# Recognition of a helical surface on isopentenyl-diphosphate delta-isomerase by a nanobody

## The site and the starting binder

The target was isopentenyl-diphosphate delta-isomerase from Bacteroidota, an enzyme of isoprenoid biosynthesis. The nanobody faced a mostly helical surface that poses a mixed chemical problem: an apolar patch needs to be covered by apolar side chains, while the charged residues around it need partners of opposite charge. Every structure and every effect on binding described here was computed by a model that predicts complexes and scores their interfaces; nothing was measured.

Target sequence: MERNKVILVDENDSVLGEMDKIDAHKQGHLHRAFSVFIFNNKGELLLQQRAEQKYHGAGLWTNTCCSHPQPGEDVLTSAEERLNHEMGLQSTLKFSHAFVYKSEVENNLIEHEYDHVFTGYIAGEPNINKDEVQDYKWMSLSEILEDIKNSPEIYTSWFKIALPQVIIDMEKNVL

Starting binder: EVQLVESGGGLVQAGGSLRLSCVASGITDDLDFMAWYRQPPGNERDWVATIFGEQTNYADSVKGRFTVSRDNAKNTLYLQMNSLEPEDTATYYCWDVLLKIWGQGTLVTVSS

The predicted pose of the binder on its target:
Amino acid sequence: MERNKVILVDENDSVLGEMDKIDAHKQGHLHRAFSVFIFNNKGELLLQQRAEQKYHGAGLWTNTCCSHPQPGEDVLTSAEERLNHEMGLQSTLKFSHAFVYKSEVENNLIEHEYDHVFTGYIAGEPNINKDEVQDYKWMSLSEILEDIKNSPEIYTSWFKIALPQVIIDMEKNVL
Amino acid sequence: EVQLVESGGGLVQAGGSLRLSCVASGITDDLDFMAWYRQPPGNERDWVATIFGEQTNYADSVKGRFTVSRDNAKNTLYLQMNSLEPEDTATYYCWDVLLKIWGQGTLVTVSS
């Protein structure tokens, strides 16, 4: 399946149309995205290292999986399919939160995304797709937060923005 | 022992402002990842705001009215609450996210 489009949205996540993915990033149009955070039974987060051929954020560490739903795709279903494609995993995903961010990135591109954040759980190990993901690791939340403070440049911007609220949302279920 | 103590609550008219404080004792260097919650009478605790490093996040119901900040020299977390509404009436708690420690709470009552 070709994944060369994005769903254009307003600040309330109402659909405005669709656009070529690269054009949307060149023009900075707000579009729908998702981010997946997978945890194990030790409470560690599964991180991926993005492949070097990614058009932005190549080689950076990030949350388990992220991408854009294609026009007509349900965002949760798209997230589940991409998780399987990139990491070889299947998990029941739970909505955490959404946020809008805008950031200038490499090659005169602009990230402007309405990002839907999901969490999930697995008991096993990923089977990464080397075309998309060059490496993975499990890290505790305290290790990640410390690493972000000391070496923020090795992590994607959206991961650093999303993570604190993911942790808060997980704690709400315990309270 | 790490303890969190909130203060600054009280009775205020709608439209007014309050600044809450959360003083940490027993912490030598780290209010880095903190949150404010509130518990309206007869309801569960609701998340209000988070601070991590320089990054802040707010619940939709308080965006633009509330500001979280930190003074590490005083080991104190602040919540500046402006344009208060009766719906903001609650006991407010600070929470150390990594240590999983609650403060004892401070009551805010907003009268119409």

Residues are numbered sequentially along each chain, not by an antibody scheme. In the starting model, binder F33 (CDR1) and F52 (CDR2) covered the target's L145 and P164, with F33 also reaching I167 and F52 reaching I148. Binder Q55 (CDR2) hydrogen-bonded to the backbone of target I161, L98 (CDR3) lay against L145, and K100 (CDR3) formed a salt bridge with target E171. Framework residues W47, Y37 and W102 completed the contact, W47 over Q165, I168 and K172, and the other two at L175. This binder was the first template; a variant replaced it only when predicted to bind better.

## CDR2 over the apolar patch

Step 1 made two CDR2 swaps, F52I + Q55Y. Per the modelling, they appeared to compromise binding severely, and the template stood. F52 had covered target L145, I148 and P164, and Q55 had held the I161 backbone. The variant's pose was too uncertain to show what replaced those contacts. Isoleucine is smaller than phenylalanine and has no ring, so it may have covered the patch less well, but the two swaps cannot be separated.

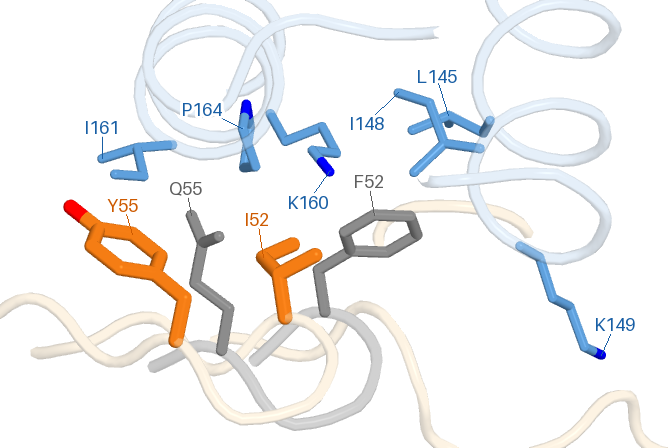
F52I + Q55Y, with old side chains in gray, new ones in orange and target residues L145, I148, K149, K160, I161 and P164 in blue. Only one of the repeated predictions is pictured each time, with dashes for its possible hydrogen bonds; the text counts only contacts that most of the models share.

Step 2 combined D30N (CDR1), Q55T (CDR2) and L98E + L99R (CDR3). Scored against the template, the variant was judged worse in predicted binding and was not kept. T55 lost the I161 contacts and only grazed target P152 and K160, while E98 kept a slight touch on L145. Neither N30 nor R99 made a lasting contact. The pose shifted: binder D32 gained a salt bridge with target K149, but F33 exchanged P164 and I167 for K149, and W47 left I168. The lost apolar contact probably outweighed the new charge pair.

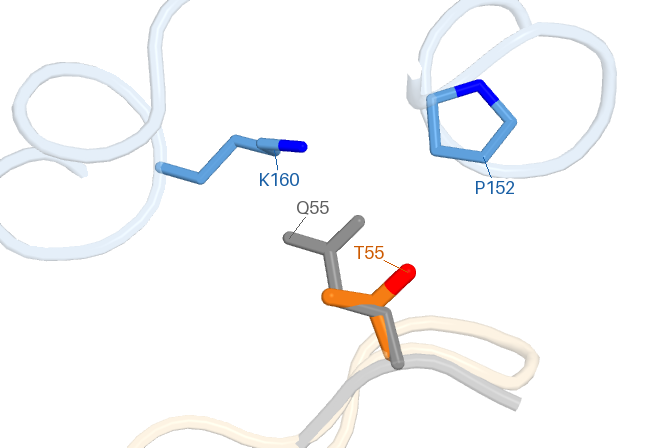
Q55T near target P152 and K160, with the old binder laid onto the new pose.

Step 3 carried D30M + D32E in CDR1 and T50R + F52L in CDR2. Predicted engagement of the target waned sharply, and the template was unchanged. Before the swaps, D30 and D32 had touched target K149 only lightly, T50 had rested on I168, and F52 had covered L145, I148 and P164. No dependable pose emerged for the variant. R50 would have brought a positive charge to apolar I168, a likely handicap, though any of the four swaps could have contributed.

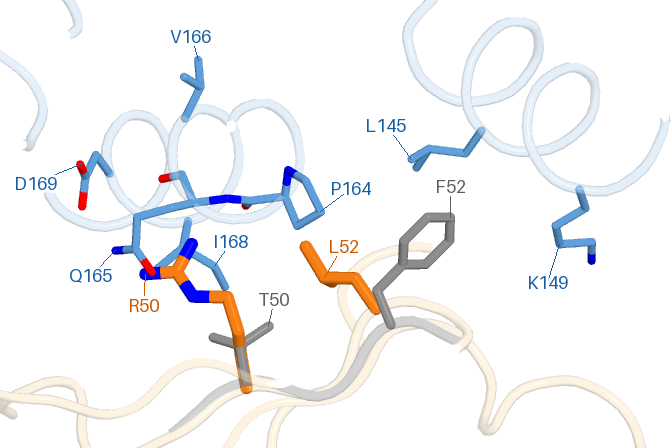
F52L + T50R laid onto the earlier design's pose, with target L145, K149, P164, Q165, V166, I168 and D169.

Step 4 joined T28N (CDR1), E54D + Q55N (CDR2) and L99E (CDR3). The variant was predicted to bind the target much worse, so the template remained. Of the four original residues, only Q55 had made a regular contact, at target I161. The variant could not be placed reliably, so its new contacts are unknown. Asparagine is shorter than glutamine and may not have reached I161, but the other swaps cannot be excluded as causes.

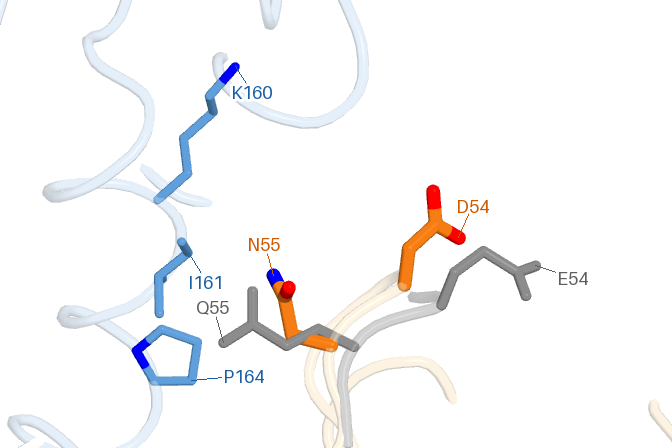
Q55N + E54D laid onto the earlier design's pose, with target K160, I161 and P164.

## The lysine edge and position 55

Step 5 paired D32P (CDR1) with L98E (CDR3). Computed against the template, the outcome was negative for binding, and the pair was dropped. P32 rested on target K149, which D32 had only brushed, and E98 stayed against L145. In the shifted pose, Y37 gained I168, F52 gained K160, and K100 made closer contact with E171. F33, however, lost P164 and I167, and W47 lost K172. Poorer apolar cover from F33 is a reasonable explanation, without assigning blame to either swap.

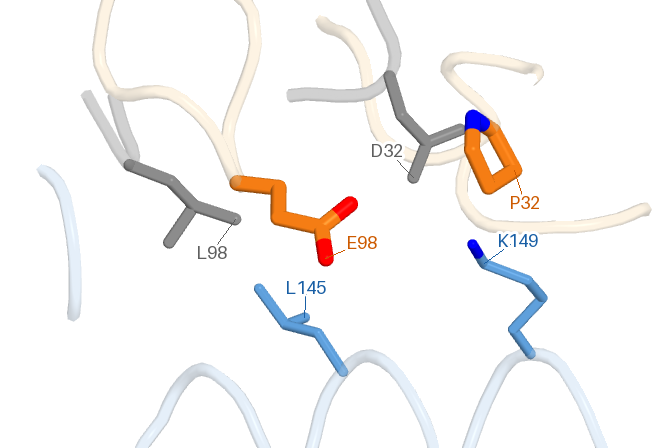
L98E + D32P beside target L145 and K149.

Step 6 tested D30H (CDR1) with Q55E (CDR2). Per the modelling, the two swaps appeared to compromise binding, and the template was retained. H30 made no lasting contact where D30 had grazed target K149. E55 gave up I161 and formed a salt bridge with target K160, as opposite charges would allow. The binder also settled in a different pose, so this local gain came with a wider rearrangement, and the contacts do not fully explain the decline.

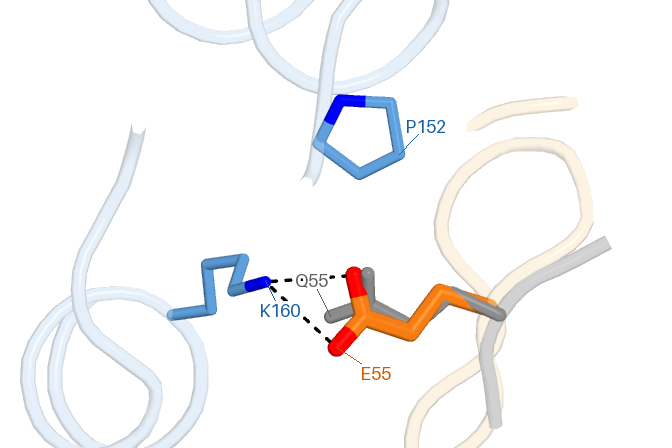
Q55E near target P152 and K160, with the old binder laid onto the new pose.

Step 7 returned to the CDR2 pair with F52W + Q55I. Scored against the template, the variant was judged better in predicted binding and became the new template. W52 kept target L145, I148 and P164 and added K160. I55 gave up the hydrogen bond to the I161 backbone but still rested on I161, where an apolar side chain is a natural match. Elsewhere, W95 gained L175 and V97 lost I168. The benefit belongs to the pair, since neither swap was tested alone.

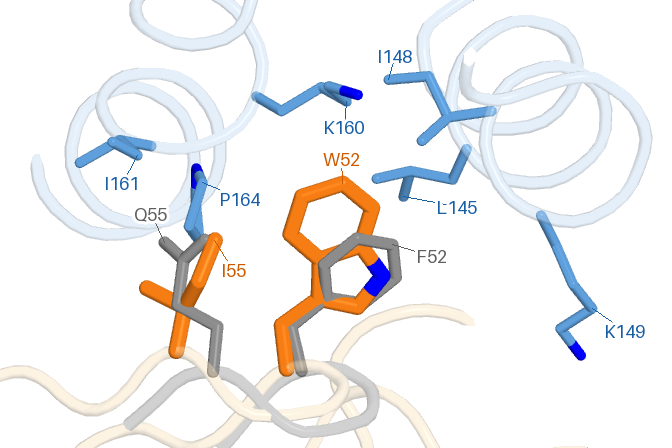
F52W + Q55I, with target L145, I148, K149, K160, I161 and P164.

## F33, N57 and the CDR3 side

Step 8 combined F33L (CDR1) with I55H (CDR2). Predicted engagement of the target waned sharply, and the template stayed in place. Yet L33 still met target L145, P164 and I167, and H55 still met I161. N57 even gained a hydrogen bond to target Q165, while W95 lost L175. Histidine is more polar than isoleucine and may have suited I161 less, but these contacts do not account for so large a drop.

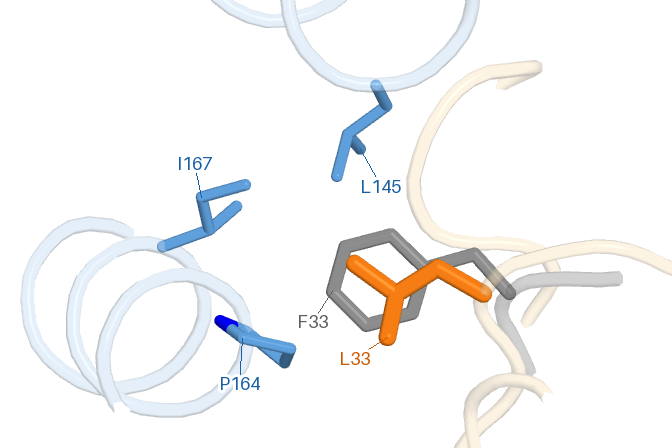
F33L, with target L145, P164 and I167.

Step 9 made N57R (CDR2) and L98P (CDR3). The variant was predicted to bind the target worse and was set aside. N57 had rested on target Q165; R57 turned instead to the target's H97 and hydrogen-bonded to the backbone of its A98. L98 had covered target S142 and L145, whereas P98 only skimmed L145. W47 also lost K172, and T50 lost I168. Less apolar cover at L145 may have contributed, although the swaps were not separated.

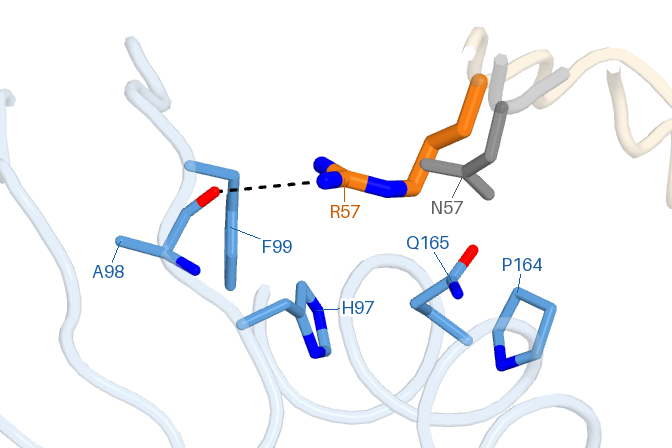
N57R, with target H97, A98, F99, P164 and Q165.

Step 10 brought together F33I (CDR1), N57E (CDR2) and W95L + V97A (CDR3). Computed against the template, the outcome was negative for binding, and no swap was carried forward. I33 kept F33's contacts and added I168, E57 stayed on Q165, and A97 retained V97's light touches on I167, I168 and E171. W95 had hydrogen-bonded to target E171 and rested on L175; L95 only grazed I168. Leucine has no polar group to replace that hydrogen bond, a plausible part of the loss. Y37 and W47 also lost L175 and K172, despite gains by T50, L98 and K100 at Q165, L141 and E171.

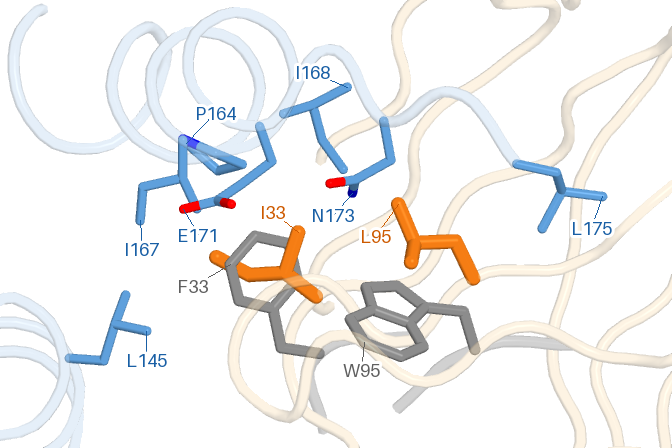
F33I + W95L, with target L145, P164, I167, I168, E171, N173 and L175.

## Position 52 and the neighboring loops

Step 11 tested W52F alone, restoring the starting residue in CDR2. Per the modelling, this swap appeared to compromise binding severely, and W52 stayed in the template. F52 still covered target L145, I148 and P164 but no longer met K160. W95 in CDR3 also lost its hydrogen bond to E171 and its contact with L175. The smaller aromatic side chain seemed to serve this particular template less well.

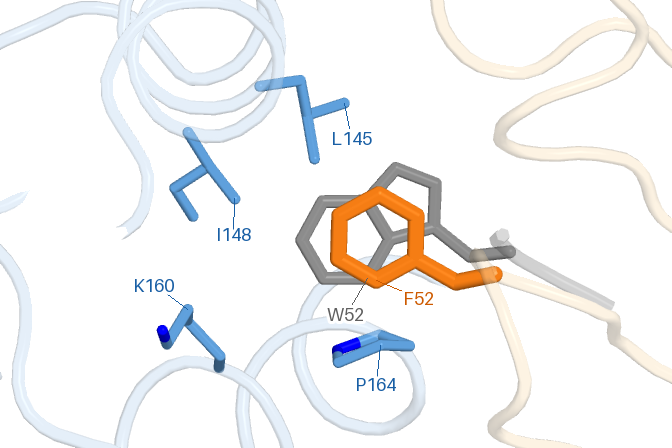
W52F, with target L145, I148, K160 and P164.

Step 12 tried W52M at the same CDR2 position. Scored against the template, the variant was judged about equivalent in predicted binding, so W52 was kept. M52 held target L145 and P164, exchanged I148 and K160 for L163, and left F33 touching L141. Y37 and W95 lost L175, and W47 lost K172. Methionine is long, flexible and apolar, which may have let it cover the patch in its own way, though the contacts do not show why the other losses cost so little.

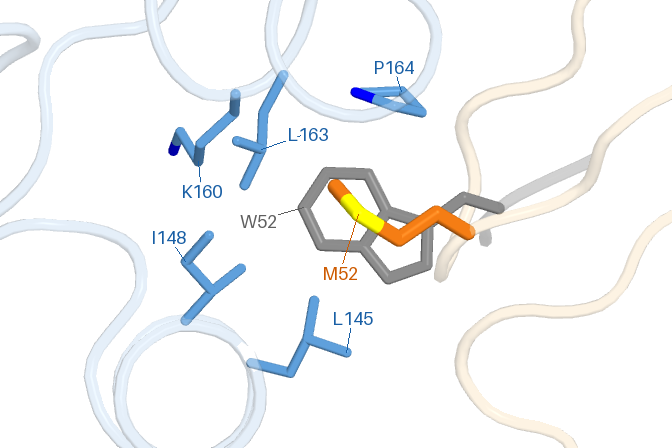
W52M, with target L145, I148, K160, L163 and P164.

Step 13 joined A35K (CDR1) to L98F (CDR3). Predicted engagement of the target waned sharply, and the template did not change. A35 had lightly touched target I168, and L98 had covered S142 and L145. The new pose was not trustworthy enough to read contacts from. A lysine charge facing apolar I168 would probably be unfavorable, but L98F may also have done harm.

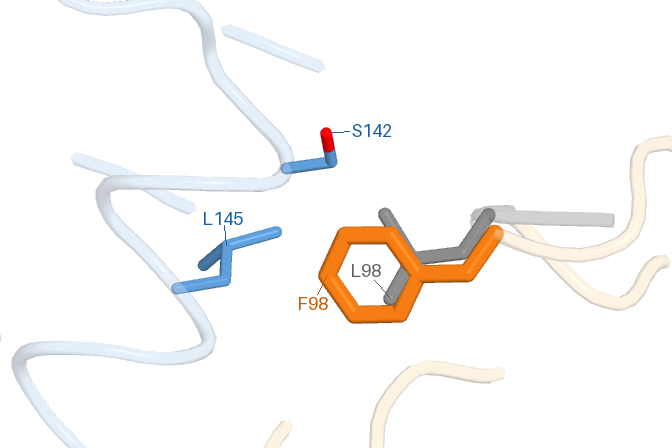
L98F laid onto the earlier design's pose, with target S142 and L145.

## Around K149

Step 14 made a single CDR2 swap, G53L. The variant was predicted to bind the target better, and L53 entered the template. G53 had made no lasting contact, whereas L53 rested against target K149. D32 in CDR1 also came onto K149 and formed a salt bridge with it. Leucine can contact the carbon chain of a lysine while an acidic neighbor meets its charge, a combination that plausibly explains the gain.

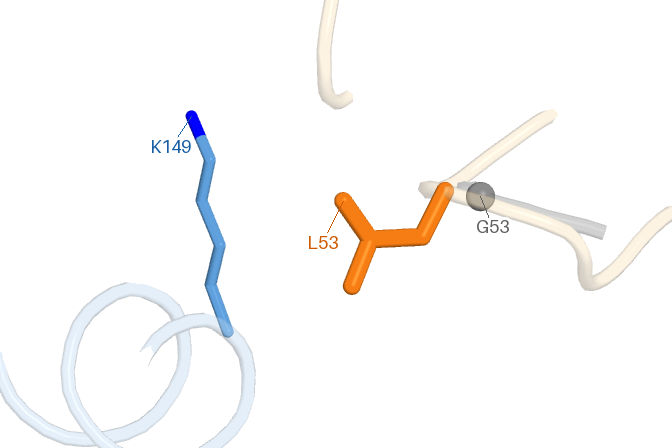
G53L beside target K149.

Step 15 combined D32N + F33Y (CDR1), N57R (CDR2) and L98V (CDR3). Computed against the template, the outcome was strongly negative for binding, and all four swaps were discarded. The template had D32 paired with target K149, F33 over L145, P164 and I167, N57 on Q165, and L98 on L145. The variant gave no reliable pose for comparison. Asparagine carries no charge, so N32 could not have kept the salt bridge, but its share of the loss is unknown.

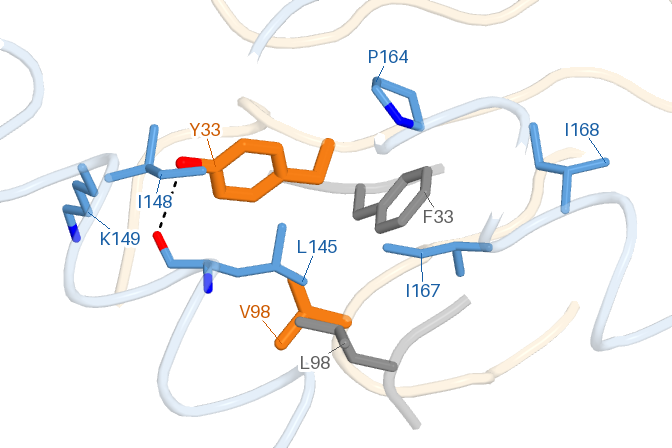
F33Y + L98V, with target L145, I148, K149, P164, I167 and I168.

Step 16 brought T28G + D30N (CDR1), W52F (CDR2) and L98E (CDR3). Per the modelling, the four swaps together appeared to boost binding, and the variant became the template. G28, like T28, made no lasting contact. N30 kept only a light touch on target K149, where D30 had formed a salt bridge. F52 held L145, I148 and P164, as W52 had. E98 stayed on L145 and added a salt bridge with K149, and N57 gained a hydrogen bond to Q165. The new charge pair at E98 may have helped, but no single swap can be credited.

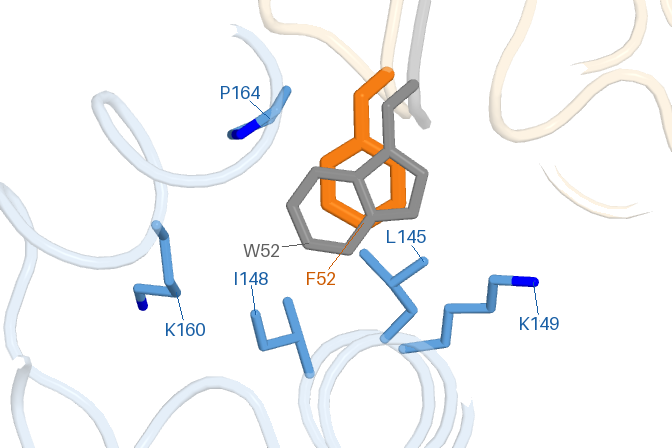
W52F, with target L145, I148, K149, K160 and P164.

## CDR2 and CDR3 on the assembled surface

Step 17 carried I55V + N57S (CDR2) and V97R + E98I (CDR3). Scored against the template, the variant was judged much worse in predicted binding, and the template held. I55 had covered target K160 and I161, N57 had hydrogen-bonded to Q165, V97 had lightly touched I167, I168 and E171, and E98 had met L145 and K149. The replacements had no dependable pose. I98 could not have maintained the salt bridge with K149, one likely cost among several possible ones.

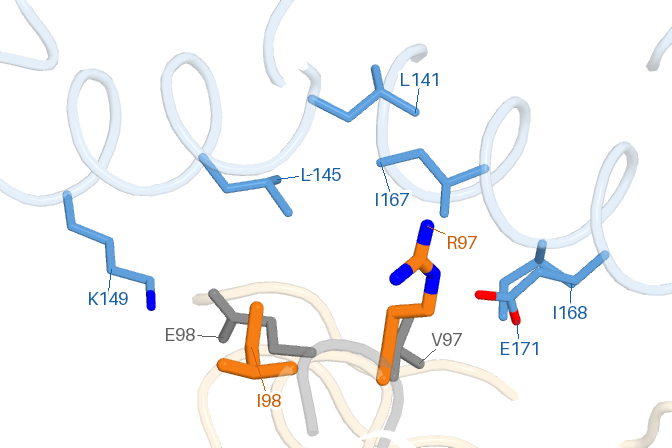
E98I + V97R laid onto the earlier design's pose, with target L141, L145, K149, I167, I168 and E171.

Step 18 joined F33L (CDR1) to F52W + I55V + N57D (CDR2). Predicted engagement of the target waned sharply, and the template was kept. L33 held P164 and I167 but lost L145 and I168, consistent with its smaller side chain. W52 added K160 to F52's contacts, while V55 kept I161 and lost K160. D57 only skimmed target H97 and Q165, although T50 gained a hydrogen bond to Q165. E98 lost its salt bridge with K149. The separate effects remain unresolved.

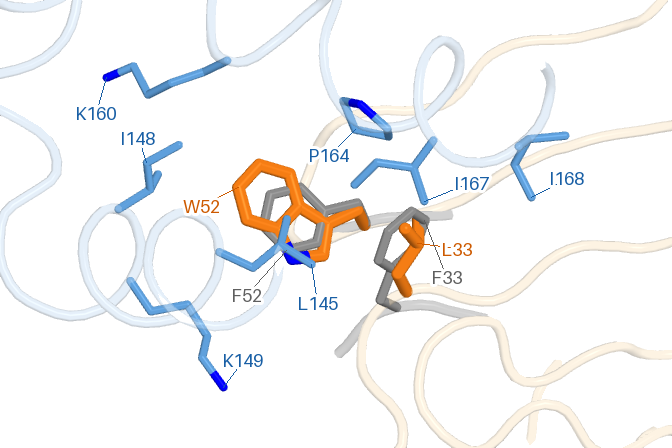
F52W + F33L, with target L145, I148, K149, K160, P164, I167 and I168.

## The selected design

The best predicted binder was the variant from step 16, computed to be far better than the starting design. It differed from the start by T28G, D30N, G53L, Q55I and L98E; position 52 had returned to phenylalanine. Its modelled interface was confident, with F33 and F52 over the apolar patch, D32 and E98 both paired with target K149, and W95 and K100 both engaging E171.

Selected binder: EVQLVESGGGLVQAGGSLRLSCVASGIGDNLDFMAWYRQPPGNERDWVATIFLEITNYADSVKGRFTVSRDNAKNTLYLQMNSLEPEDTATYYCWDVELKIWGQGTLVTVSS

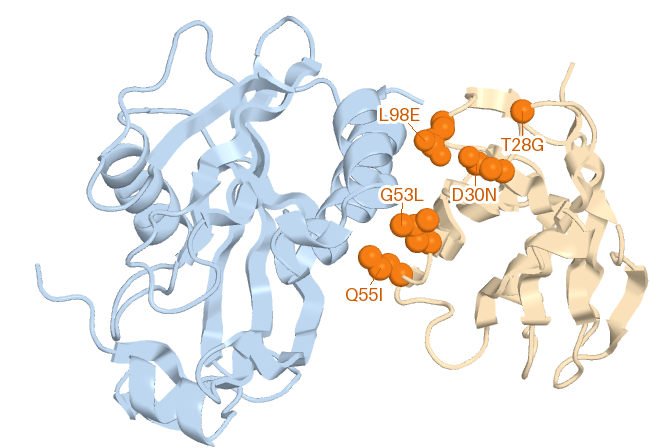
The whole final complex, with the target in pale blue, the binder in pale orange and side chains that differ from the start as orange spheres.

## What this site asks of a binder

The predictions favor large apolar side chains over L145, I148 and P164. F33 is best kept: leucine, isoleucine and tyrosine there all appeared in weaker variants, though always alongside other swaps. Position 52 accepted phenylalanine or tryptophan in successive templates, and methionine matched tryptophan in one of them. The preference therefore depends on the surroundings, as W52F lost alone but belonged to a winning combination later.

At position 55, isoleucine against I161 is the favored choice. Polar replacements and valine appeared only in weaker variants, but never in isolation. L53 has the clearest support, because G53L improved the prediction by itself.

Target K149 favors acidic partners, with D32 and E98 filling that role in the selected design. L98E also occurred in two weaker combinations, so its value may depend on context. N57 suits Q165, and none of its tested replacements appeared in an improved design. W95 and K100 are worth keeping near E171, although K100 was never varied, nor were the framework contacts Y37, W47 and W102.

The main things to avoid are positive charges facing the apolar residues, as in T50R, A35K and V97R, and the loss of acidic groups near K149 without another to take their place. Both cautions rest on combined swaps and remain inferences. A new polar contact also offers no assurance by itself: several weaker variants gained one while losing contact elsewhere.